Biochemist: What surface does the binder cover on our target, the plasmid stabilization protein from Pseudomonadota?

Structural biologist: Largely a hydrophobic patch where helices meet strands, with neighbouring loops and an acidic edge. Every structure here is computed, as is every verdict on whether binding rises, falls or holds; nothing is measured.

Biochemist: The target sequence is MLYTSLSTAAQTAYASLASARRLEDVRSVAELPGSFSKKRVKGKEYWYYQTPDLTGKQIQIFLGCASDQLTKLINLHRSGNGTKVHLRQLTRQAIAAGCPSIVPSHAKIIERLADVGFFRAGGILVGTHVYMAYQNYLGIRWQSAAQTVDLDFAHAGRNVSVAIPSGVTMDVGSEIEALKMGFVPVKSLTTYVKSDEQDLQIDFVTCRHRGGDTPVLIKALNATMQPLKFMEFSMEAPIQVTLLAQRGPITVNAPPPEKYALHKLLVYGERPQKMRVKAAKDLAQAASLIDYLTKNDVELLSDTWGELISQGPGWRSRALEGLAALKDRYPTVDTSALVE

The starting minibinder is MIEENLKYIKKMYEEFLEYSKKLKKFDKDYIIGFNLIFLLYIAQQYQKAVNDKGADKEDIENLKIQFDNKVKIIETQLKREIRKLKKEERKKK

The two are predicted to dock like this:
């Protein structure tokens, strides 16, 4: 196996943290129109959410047993009080239980962009940080730890996020400068590197559209981004993932794990033959995710593969080349759902 | 259709709850319940925007995209949890 399960304690701690962060995200943008109610059934108490449906008829949504944790979460939401202290406590508990967290220097950048609306404006976290974030999201730990010195951010050219929109605009370059971490822009403003040749690099990418490889201005972010082939596959139908940072949780938009995995095979096949040693990281990440998906969600993997290979002959040939390399390097991974 | 997808997700959620009640495992997955709250909220905002004569057509389309994405996420979660619960039920027998 290329992954192991997180403990039940870790999975529960993360679920509580993610739920608390989602409620805080809604409170900061909009108020929920329904109400929470508690009901007693045979000596046990349960939480429900009561709201009208689209026709005006009242419905109930079951939330679970009235545990201390769920009750505290609902009470903090109802009071309208700030939840920063509670979110930090839940984060520390999740980390102590074994949930992976991000290093503080990388978290500082992601948190700043999140706070000023990068993800609400349709920004998406991509690359290795998102691969590492899938561990908590899926309730697992990768067998091989991934390390990265890069932060990769994307935008599809329009707001495709599942975050509740607020009409947010921002200026990426100004926010990076405000961090005072020594970043300078390079490559036509699509990349930020530290002026003293540090390991940390920030990249901004978008879908390839009409303009080919020419950098594209994303007006909502006032950010210039490098078009890359096939990025549209990863950026369709993004999910929200909660990252664990020392200062608390960060909500980001991310590719679905199944699209991330299969996109890595596509990227592998796109690289020139000489450069595929550098693509070994992409292949390892794809193998780990496919191993998980085959065992836990094979129909989703199969459907997503069908979607990918139906895009056209160039997509299909590159994906099949990546698949062949995965079969060669990771022969124990069950790839039978990826029908050639 | 917004309404068809809500009925579909509601039916899947009721199936999930039926297994949870049978196996007495209610308290693991309140995240799904909160995701349903957010799905319904997005649907309500979409319906409000469609009925608003001054609403921006791009905003309406963006709300529809967000709704469809959330449906897919919830569907994936429910299918996964139902399979886990069915597997546990078979072990009990």
């Amino acid at each position: 196996m290329l992954y192991t399960s997180l403990s039940t304690a870790a999975q529960t701690a993360y679920a509580s943290l993610a739920s608390a962060r989602r409620l805080e995200d809604v409170r900061s943008v909009a108020e929920l129109p329904g109400s929470f109610s508690k009901k007693r059934v045979k000596g046990k108490e349960y939480w429900y959410y009561q709201t009208p449906d689209l026709t005006g008829k009242q419905i109930q949504i079951f939330l679970g047993c009235a545990s201390d944790q769920l009750t505290k979460l609902i009470n903090l939401h109802r009071s309208g009080n700030g939840t920063k202290v509670h979110l930090r406590q839940l984060t520390r508990q999740a980390i102590a239980a074994g949930c992976p967290s991000i290093v503080p220097s990388h978290a500082k950048i992601i948190e700043r962009l999140a706070d000023v609306g990068f993800f609400r404006a349709g920004g998406i976290l991509v690359g290795t940080h998102v691969y590492m974030a899938y561990q908590n999201y899926l309730g697992i730990r990768w067998q091989s730890a991934a390390q990265t010195v890069d932060l990769d951010f994307a935008h599809a050219g329009r707001n495709v996020s599942v975050a509740i929109p607020s009409g947010v605009t921002m200026d990426v370059g100004s926010e990076i400068e405000a961090l005072k971490m020594g970043f300078v822009p390079v490559k036509s403003l699509t990349t930020y590197v530290k002026s003293d040749e540090q390991d940390l690099q920030i990249d901004f990418v978008t879908c390839r559209h009409r303009g080919g490889d020419t950098p594209v201005l994303i007006k909502a972010l006032n950010a210039t981004m490098q078009p890359l082939k096939f990025m549209e596959f990863s950026m369709e139908a993004p999910i929200q993932v909660t990252l664990l940072a020392q200062r608390g949780p960060i909500t980001v938009n991310a590719p679905p794990p199944e699209k991330y995995a299969l996109h890595k095979l596509l990227v592998y096949g796109e690289r020139p033959q000489k450069m595929r040693v550098k693509a070994a990281k992409d292949l390892a990440q794809a193998a780990s995710l496919i191993d998980y998906l085959t065992k836990n969600d094979v129909e989703l993997l199969s459907d997503t593969w069908g979607e990918l290979i139906s895009q056209g002959p160039g997509w299909r040939s590159r994906a099949l080349e990546g698949l062949a390399a995965l079969k060669d390097r990771y022969p124990t991974v069950d790839t039978s759902a990826l029908v050639e | 259709m917004i309404e068809e997808n809500l009925k579909y997700i509601k039916k899947m959620y009721e199936e999930f709850l039926e297994y949870s009640k049978k196996l007495k495992k209610f308290d693991k997955d309140y995240i799904i319940g909160f995701n349903l709250i957010f799905l319904l909220y997005i649907a309500q905002q979409y319906q409000k925007a469609v009925n608003d004569k001054g609403a921006d057509k791009e905003d309406i389309e963006n709300l529809k995209i967000q709704f469809d994405n959330k449906v897919k996420i919830i569907e994936t979660q429910l299918k996964r949890e139902i399979r886990k619960l069915k597997k546990e039920e078979r072990k009990k027998k």

What does Asp29Ala/Leu36Ile, in the binder's second helix, do?

Structural biologist: It is predicted to boost binding and becomes the running best. Asp29 has no lasting partner, whereas Ala29 rests against target Phe62, and Ile36 keeps leucine's contact with target Ile61. Removing a charge beside an aromatic ring may help, though neither substitution is isolated.

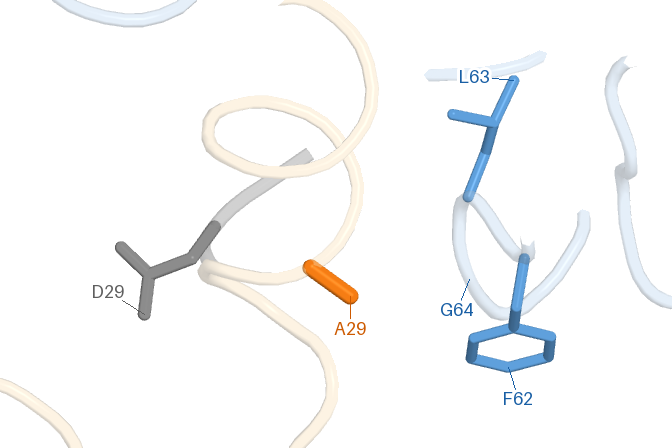
Asp29Ala beside target Phe62, Leu63 and Gly64, with the old side chain gray, the new one orange and target residues blue. Here and below, any dashes link polar atoms that lie close in one sampled model; only those that persist from model to model count as bonds in the text.

Biochemist: What about Gln47Trp/Arg83Val, in the second and third helices?

Structural biologist: A predicted loss. Gln47's contact with target Leu54 and Arg83's salt bridge to target Glu299 both disappear, and neither replacement finds a partner. Either could matter.

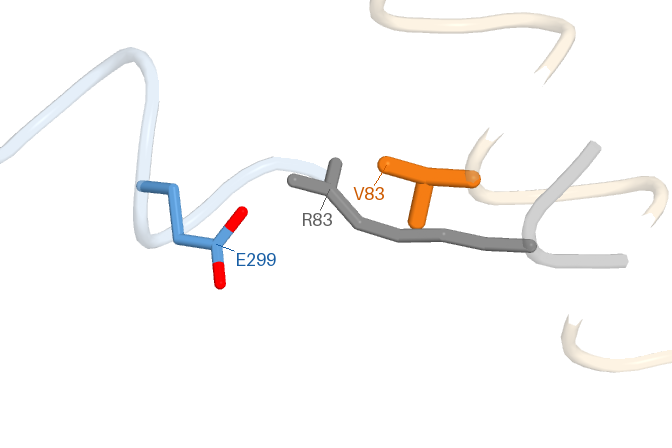
Arg83Val with target Glu299.

Biochemist: And Ala29Val/Gln47Gly?

Structural biologist: Predicted binding is unchanged, so the running best stays. Val29 reaches beyond target Phe62 to Leu63 and Gly64, while Gly47 gives up target Leu54. The effects may cancel, or both may be small.

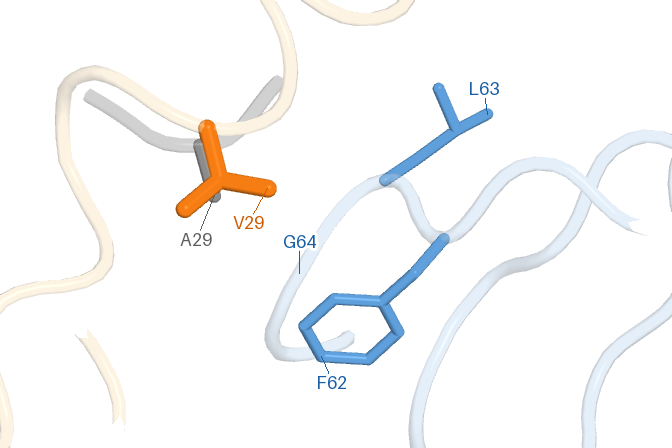
Ala29Val with target Phe62, Leu63 and Gly64.

Biochemist: How does Phe26Leu/Leu40Ile fare?

Structural biologist: About level in the predictions, and not kept. In the binder's loop, Leu26 retains target Phe62 but loses Cys65. In the second helix, Ile40 trades target Asp53 for Thr51 and Ile61.

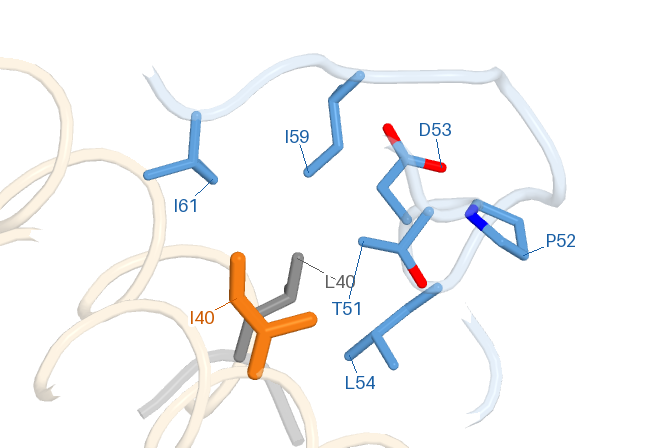
Leu40Ile among target Thr51, Asp53 and Ile61.

Biochemist: Leu40Lys/Gln66Met?

Structural biologist: A large predicted loss, with no reliable placement of the binder, so the new contacts are unknown. Lysine brings charge near a hydrophobic strand, and methionine cannot replace the hydrogen bond from third-helix Gln66 to the backbone of target Val160. Both are plausible causes.

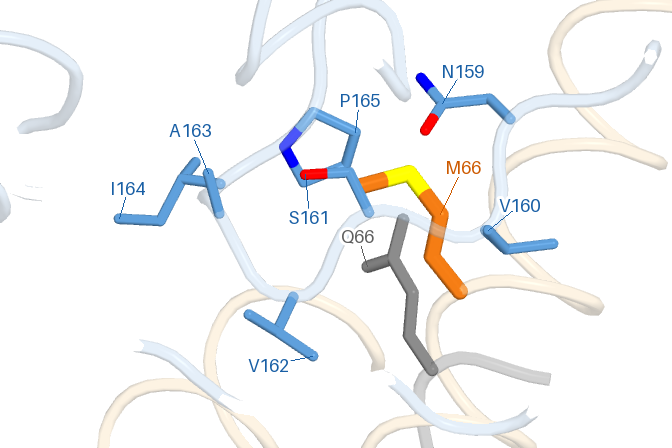
Gln66Met beside target Val160, Ser161 and Val162.

Biochemist: What happens with Phe34Gln/Ile36Glu/Phe38Leu/Arg83Tyr?

Structural biologist: It is predicted to diminish binding. Second-helix Phe34 nestles among target Leu23, Phe36, Leu63 and Leu73; glutamine keeps only Leu23. Leu38 loses target Arg22, Glu36 sets a charge against target Ile61, and Tyr83 forfeits the salt bridge. Poorer hydrophobic burial probably contributes.

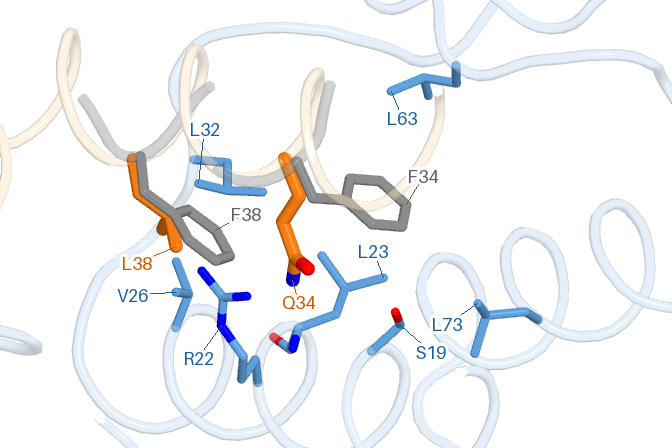
Phe34Gln and Phe38Leu with target Arg22, Leu23, Val26, Leu63 and Leu73.

Biochemist: And Leu40Ile/Gln44Ala/Glu58Ile/Ile73Leu, across the second and third helices?

Structural biologist: No predicted change, so none carries forward. Ile40 only grazes the target, Ala44 drops a hydrogen bond to the backbone of target Pro52, and Ile58 loses a faint contact with target Arg158. Leu73 meets target Ile239 as isoleucine does. That hydrogen bond looks dispensable.

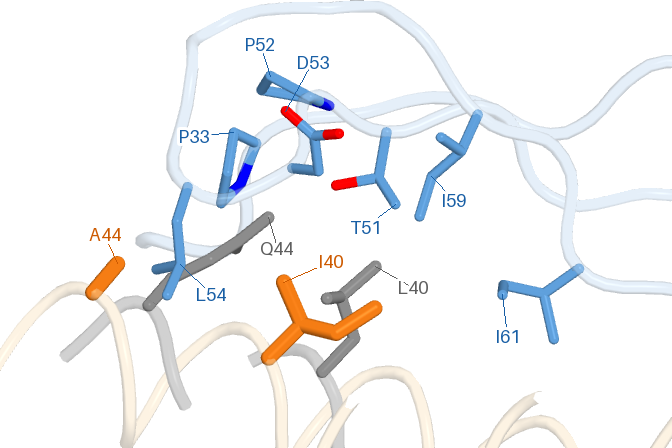
Leu40Ile and Gln44Ala near target Pro52, Leu54 and Ile61.

Biochemist: What does Gln44Asn/Arg80Glu give?

Structural biologist: A predicted loss. The shorter Asn44 misses the backbone of target Pro52, and third-helix Glu80 loses arginine's salt bridge to target Asp297. Since the design with Ala44 holds level, I suspect the charge reversal near that acid.

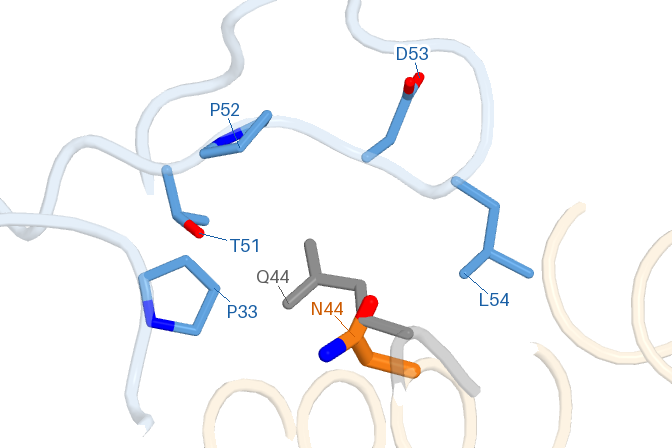
Gln44Asn near target Pro52 and Leu54.

Biochemist: Gly33Val/Gln47Ile, both in the second helix?

Structural biologist: That is predicted to diminish binding sharply. Ile47 still touches target Leu54. Val33 presses against target Ile61 and Leu63, which glycine only brushes, while binder Tyr30 loses its backbone hydrogen bond to that Leu63 and binder Ala29 leaves target Phe62. Valine probably wedges the helix away from the strand.

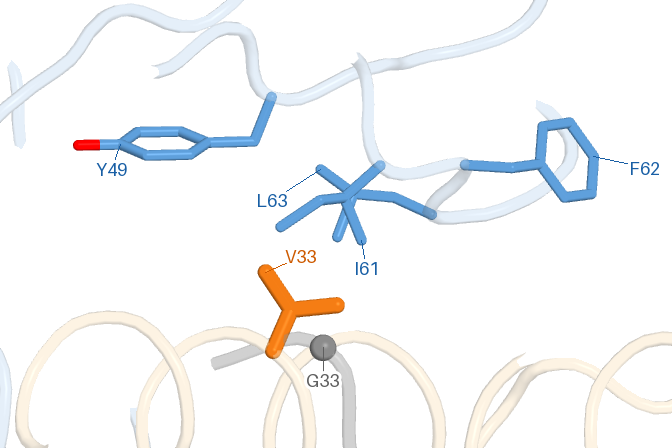
Gly33Val against target Ile61, Phe62 and Leu63.

Biochemist: How about Gln45Lys/Ile73Leu?

Structural biologist: A predicted gain, making it the running best. Second-helix Gln45 has no regular partner, Lys45 just skims target Pro165, and Leu73 keeps target Ile239, which explains little. Elsewhere, binder Ile42 and Leu63 gain target Pro165, and binder Asn69 hydrogen-bonds to the backbone of target Glu236, so the helices may settle more snugly.

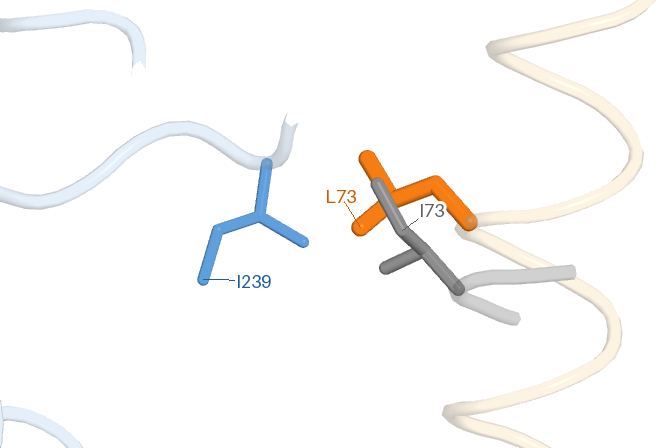
Ile73Leu with target Ile239.

Biochemist: And Phe34Tyr/Lys45Tyr?

Structural biologist: A steep predicted loss. Tyr34 leaves target Leu23, Phe36 and Leu63 for Val26 and a hydrogen bond to the backbone of target Arg22. Tyr45 lies against target Ile164 and Pro165, but the new contacts of binder Ile42 and Asn69 vanish. The pocket may reject a hydroxyl, though Tyr45 could also interfere.

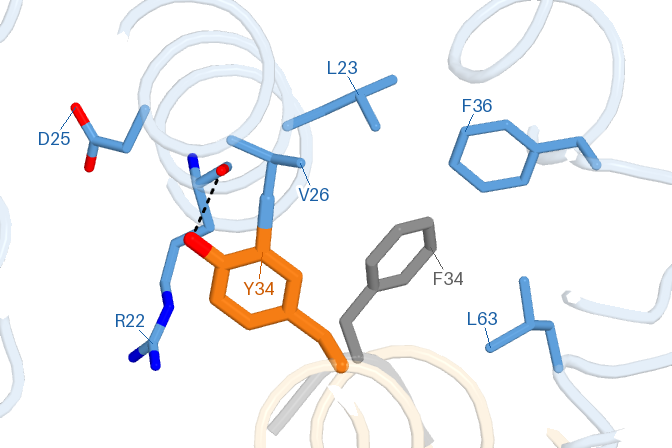
Phe34Tyr among target Arg22, Leu23, Val26, Phe36 and Leu63.

Biochemist: What of Leu17Ala/Lys21Ile/Tyr30Pro/Ile31Leu, in the first two helices?

Structural biologist: It is predicted to boost binding, and all four enter the running best. Ala17 keeps target Phe62, and Ile21 engages that ring and target Tyr46, where lysine has no partner. Pro30 retains target Leu63 and Leu70 but loses Ser19 and the backbone hydrogen bond. Leu31 settles against target Ala18, Ser19 and Arg22, where isoleucine merely skims the serine. Broader nonpolar coverage may explain the group's effect.

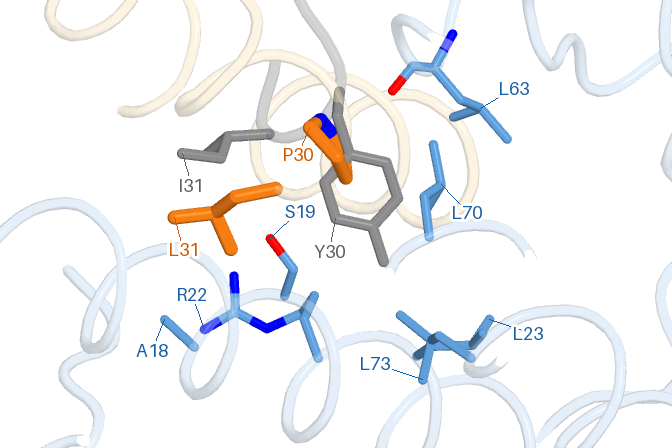
Tyr30Pro and Ile31Leu with target Ala18, Ser19, Arg22, Leu63 and Leu70.

Biochemist: Tyr41Ile/Gln44Leu, in the second helix?

Structural biologist: Predicted binding holds steady, and neither is kept. Ile41 retains target Ala30 but swaps Leu32 for Pro33 and loses a hydrogen bond to the backbone of target Val29. Leu44 keeps target Leu54 and adds Pro33, perhaps compensating.

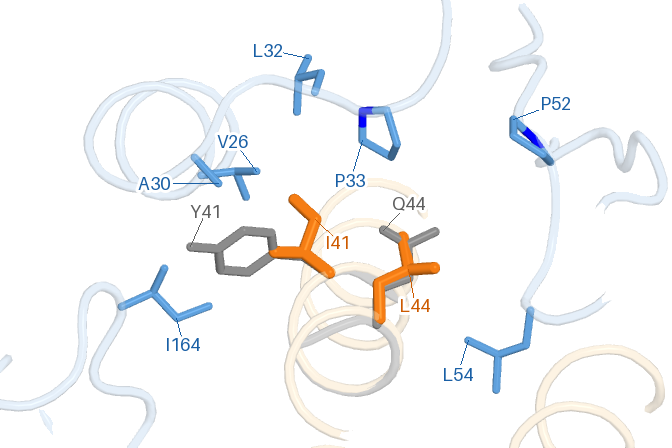
Tyr41Ile and Gln44Leu near target Ala30, Leu32, Pro33 and Leu54.

Biochemist: What comes of Phe26Leu/Pro30Met?

Structural biologist: A large predicted loss. Leu26 lets go of target Tyr46 and Gly64. Met30 reaches target Ser19, Leu23 and Leu73, while binder Phe34 loses that serine and Leu73. Methionine may compete for Phe34's pocket, but earlier designs tolerate both Leu26 and a bulky Tyr30, so the cause is uncertain.

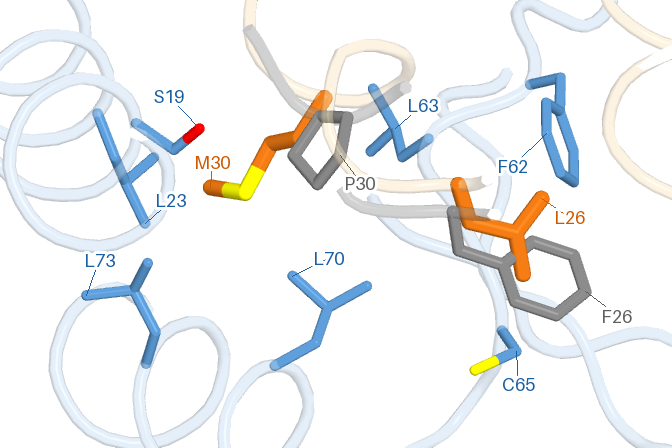
Pro30Met and Phe26Leu with target Ser19, Leu23, Phe62, Cys65 and Leu73.

Biochemist: And Ile36Leu/Arg83His?

Structural biologist: Neither gain nor loss is predicted, so the running best stands. Leu36 still meets target Ile61. His83 drops arginine's salt bridge, here to target Asp297, suggesting that this pairing is not essential.

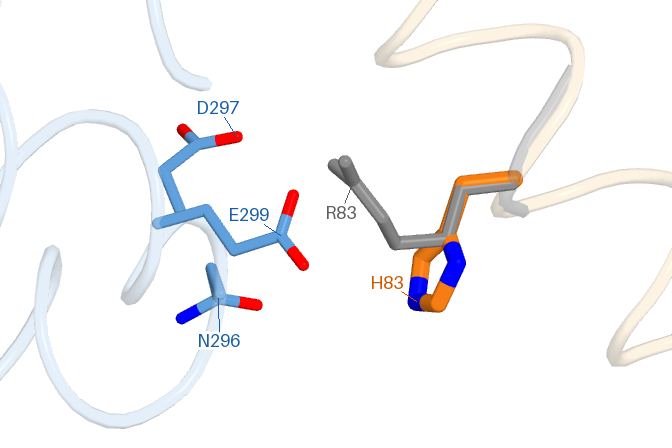
Arg83His near target Asn296, Asp297 and Glu299.

Biochemist: How does Phe26Tyr/Ile36Leu compare?

Structural biologist: It is predicted to preserve binding and is not adopted. Tyr26 covers target Tyr46, Phe62, Gly64 and Cys65 just as phenylalanine does, and Leu36 keeps target Ile61. This loop position apparently has room for a hydroxyl.

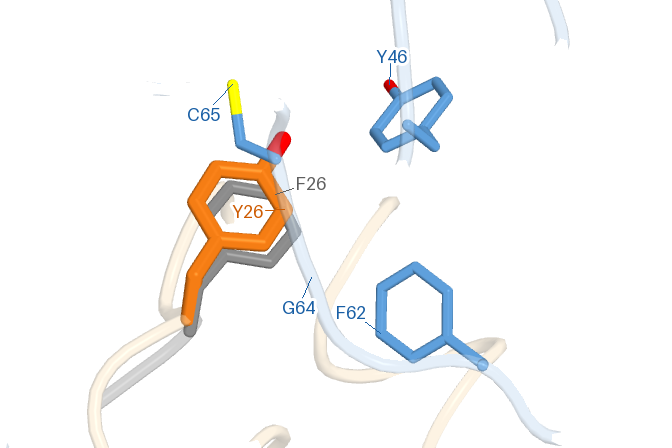
Phe26Tyr with target Tyr46, Phe62, Gly64 and Cys65.

Biochemist: What about Ala17Asp/Phe26Val/Ala29Gln/Lys45Arg?

Structural biologist: That is predicted to diminish binding. Val26 keeps only target Cys65, Asp17 puts a charge against target Phe62, and polar Gln29 extends from that ring to target Leu63 and Gly64. Neither lysine nor arginine at 45 holds a contact here. Eroding the nonpolar cover around target Phe62 is a likely reason.

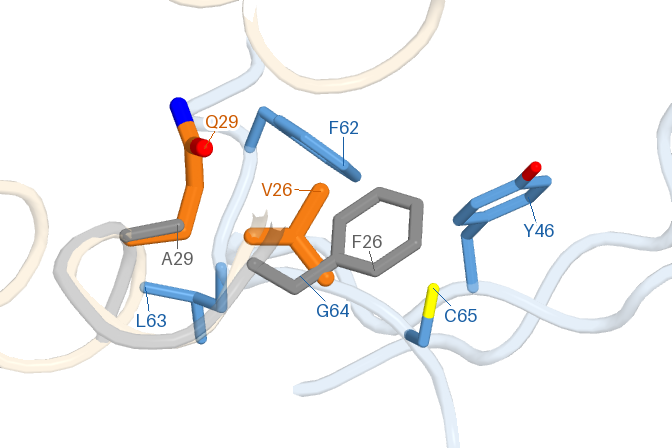
Phe26Val and Ala29Gln with target Tyr46, Phe62, Leu63, Gly64 and Cys65.

Biochemist: Which design is best overall?

Structural biologist: The one carrying Leu17Ala/Lys21Ile/Asp29Ala/Tyr30Pro/Ile31Leu/Leu36Ile/Gln45Lys/Ile73Leu, with a large predicted gain over the start and a confidently modelled interface.

Its sequence is MIEENLKYIKKMYEEFAEYSIKLKKFDKAPLIGFNIIFLLYIAQKYQKAVNDKGADKEDIENLKIQFDNKVKLIETQLKREIRKLKKEERKKK

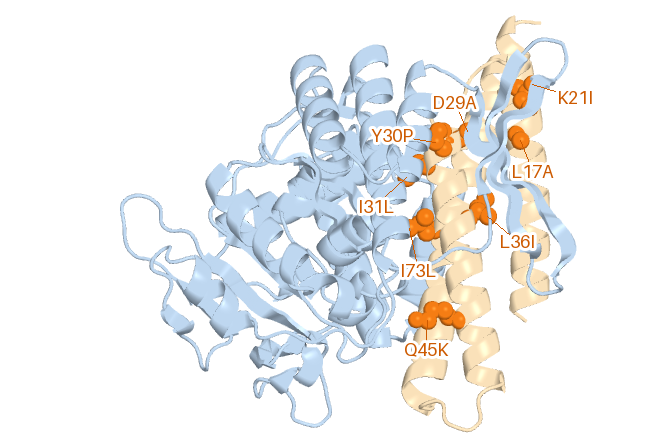
The final complex, with the target pale blue, the binder pale orange and side chains that differ from the start as orange spheres.

Biochemist: So what does this target want from a binder?

Structural biologist: The predictions favor nonpolar cover over target Phe62, from binder Ala17, Ile21, a small residue at 29 and phenylalanine or tyrosine at 26. Along the binder's second helix, they favor Pro30 with Leu31, glycine at 33 beside the target strand, Phe34 in the leucine-rich pocket, leucine or isoleucine at 36 and 40, and Phe38 against target Val26. In the third helix, the favored design has Leu73 against target Ile239 and Arg80 paired with target Asp297. Binder positions 41, 44, 47 and 83 accept some variation.

Since the substitutions come in groups, the cautions are inferences: avoid polar groups at binder position 34, bulk at 33, methionine at 30, charges against the hydrophobic strand and an acid at 80.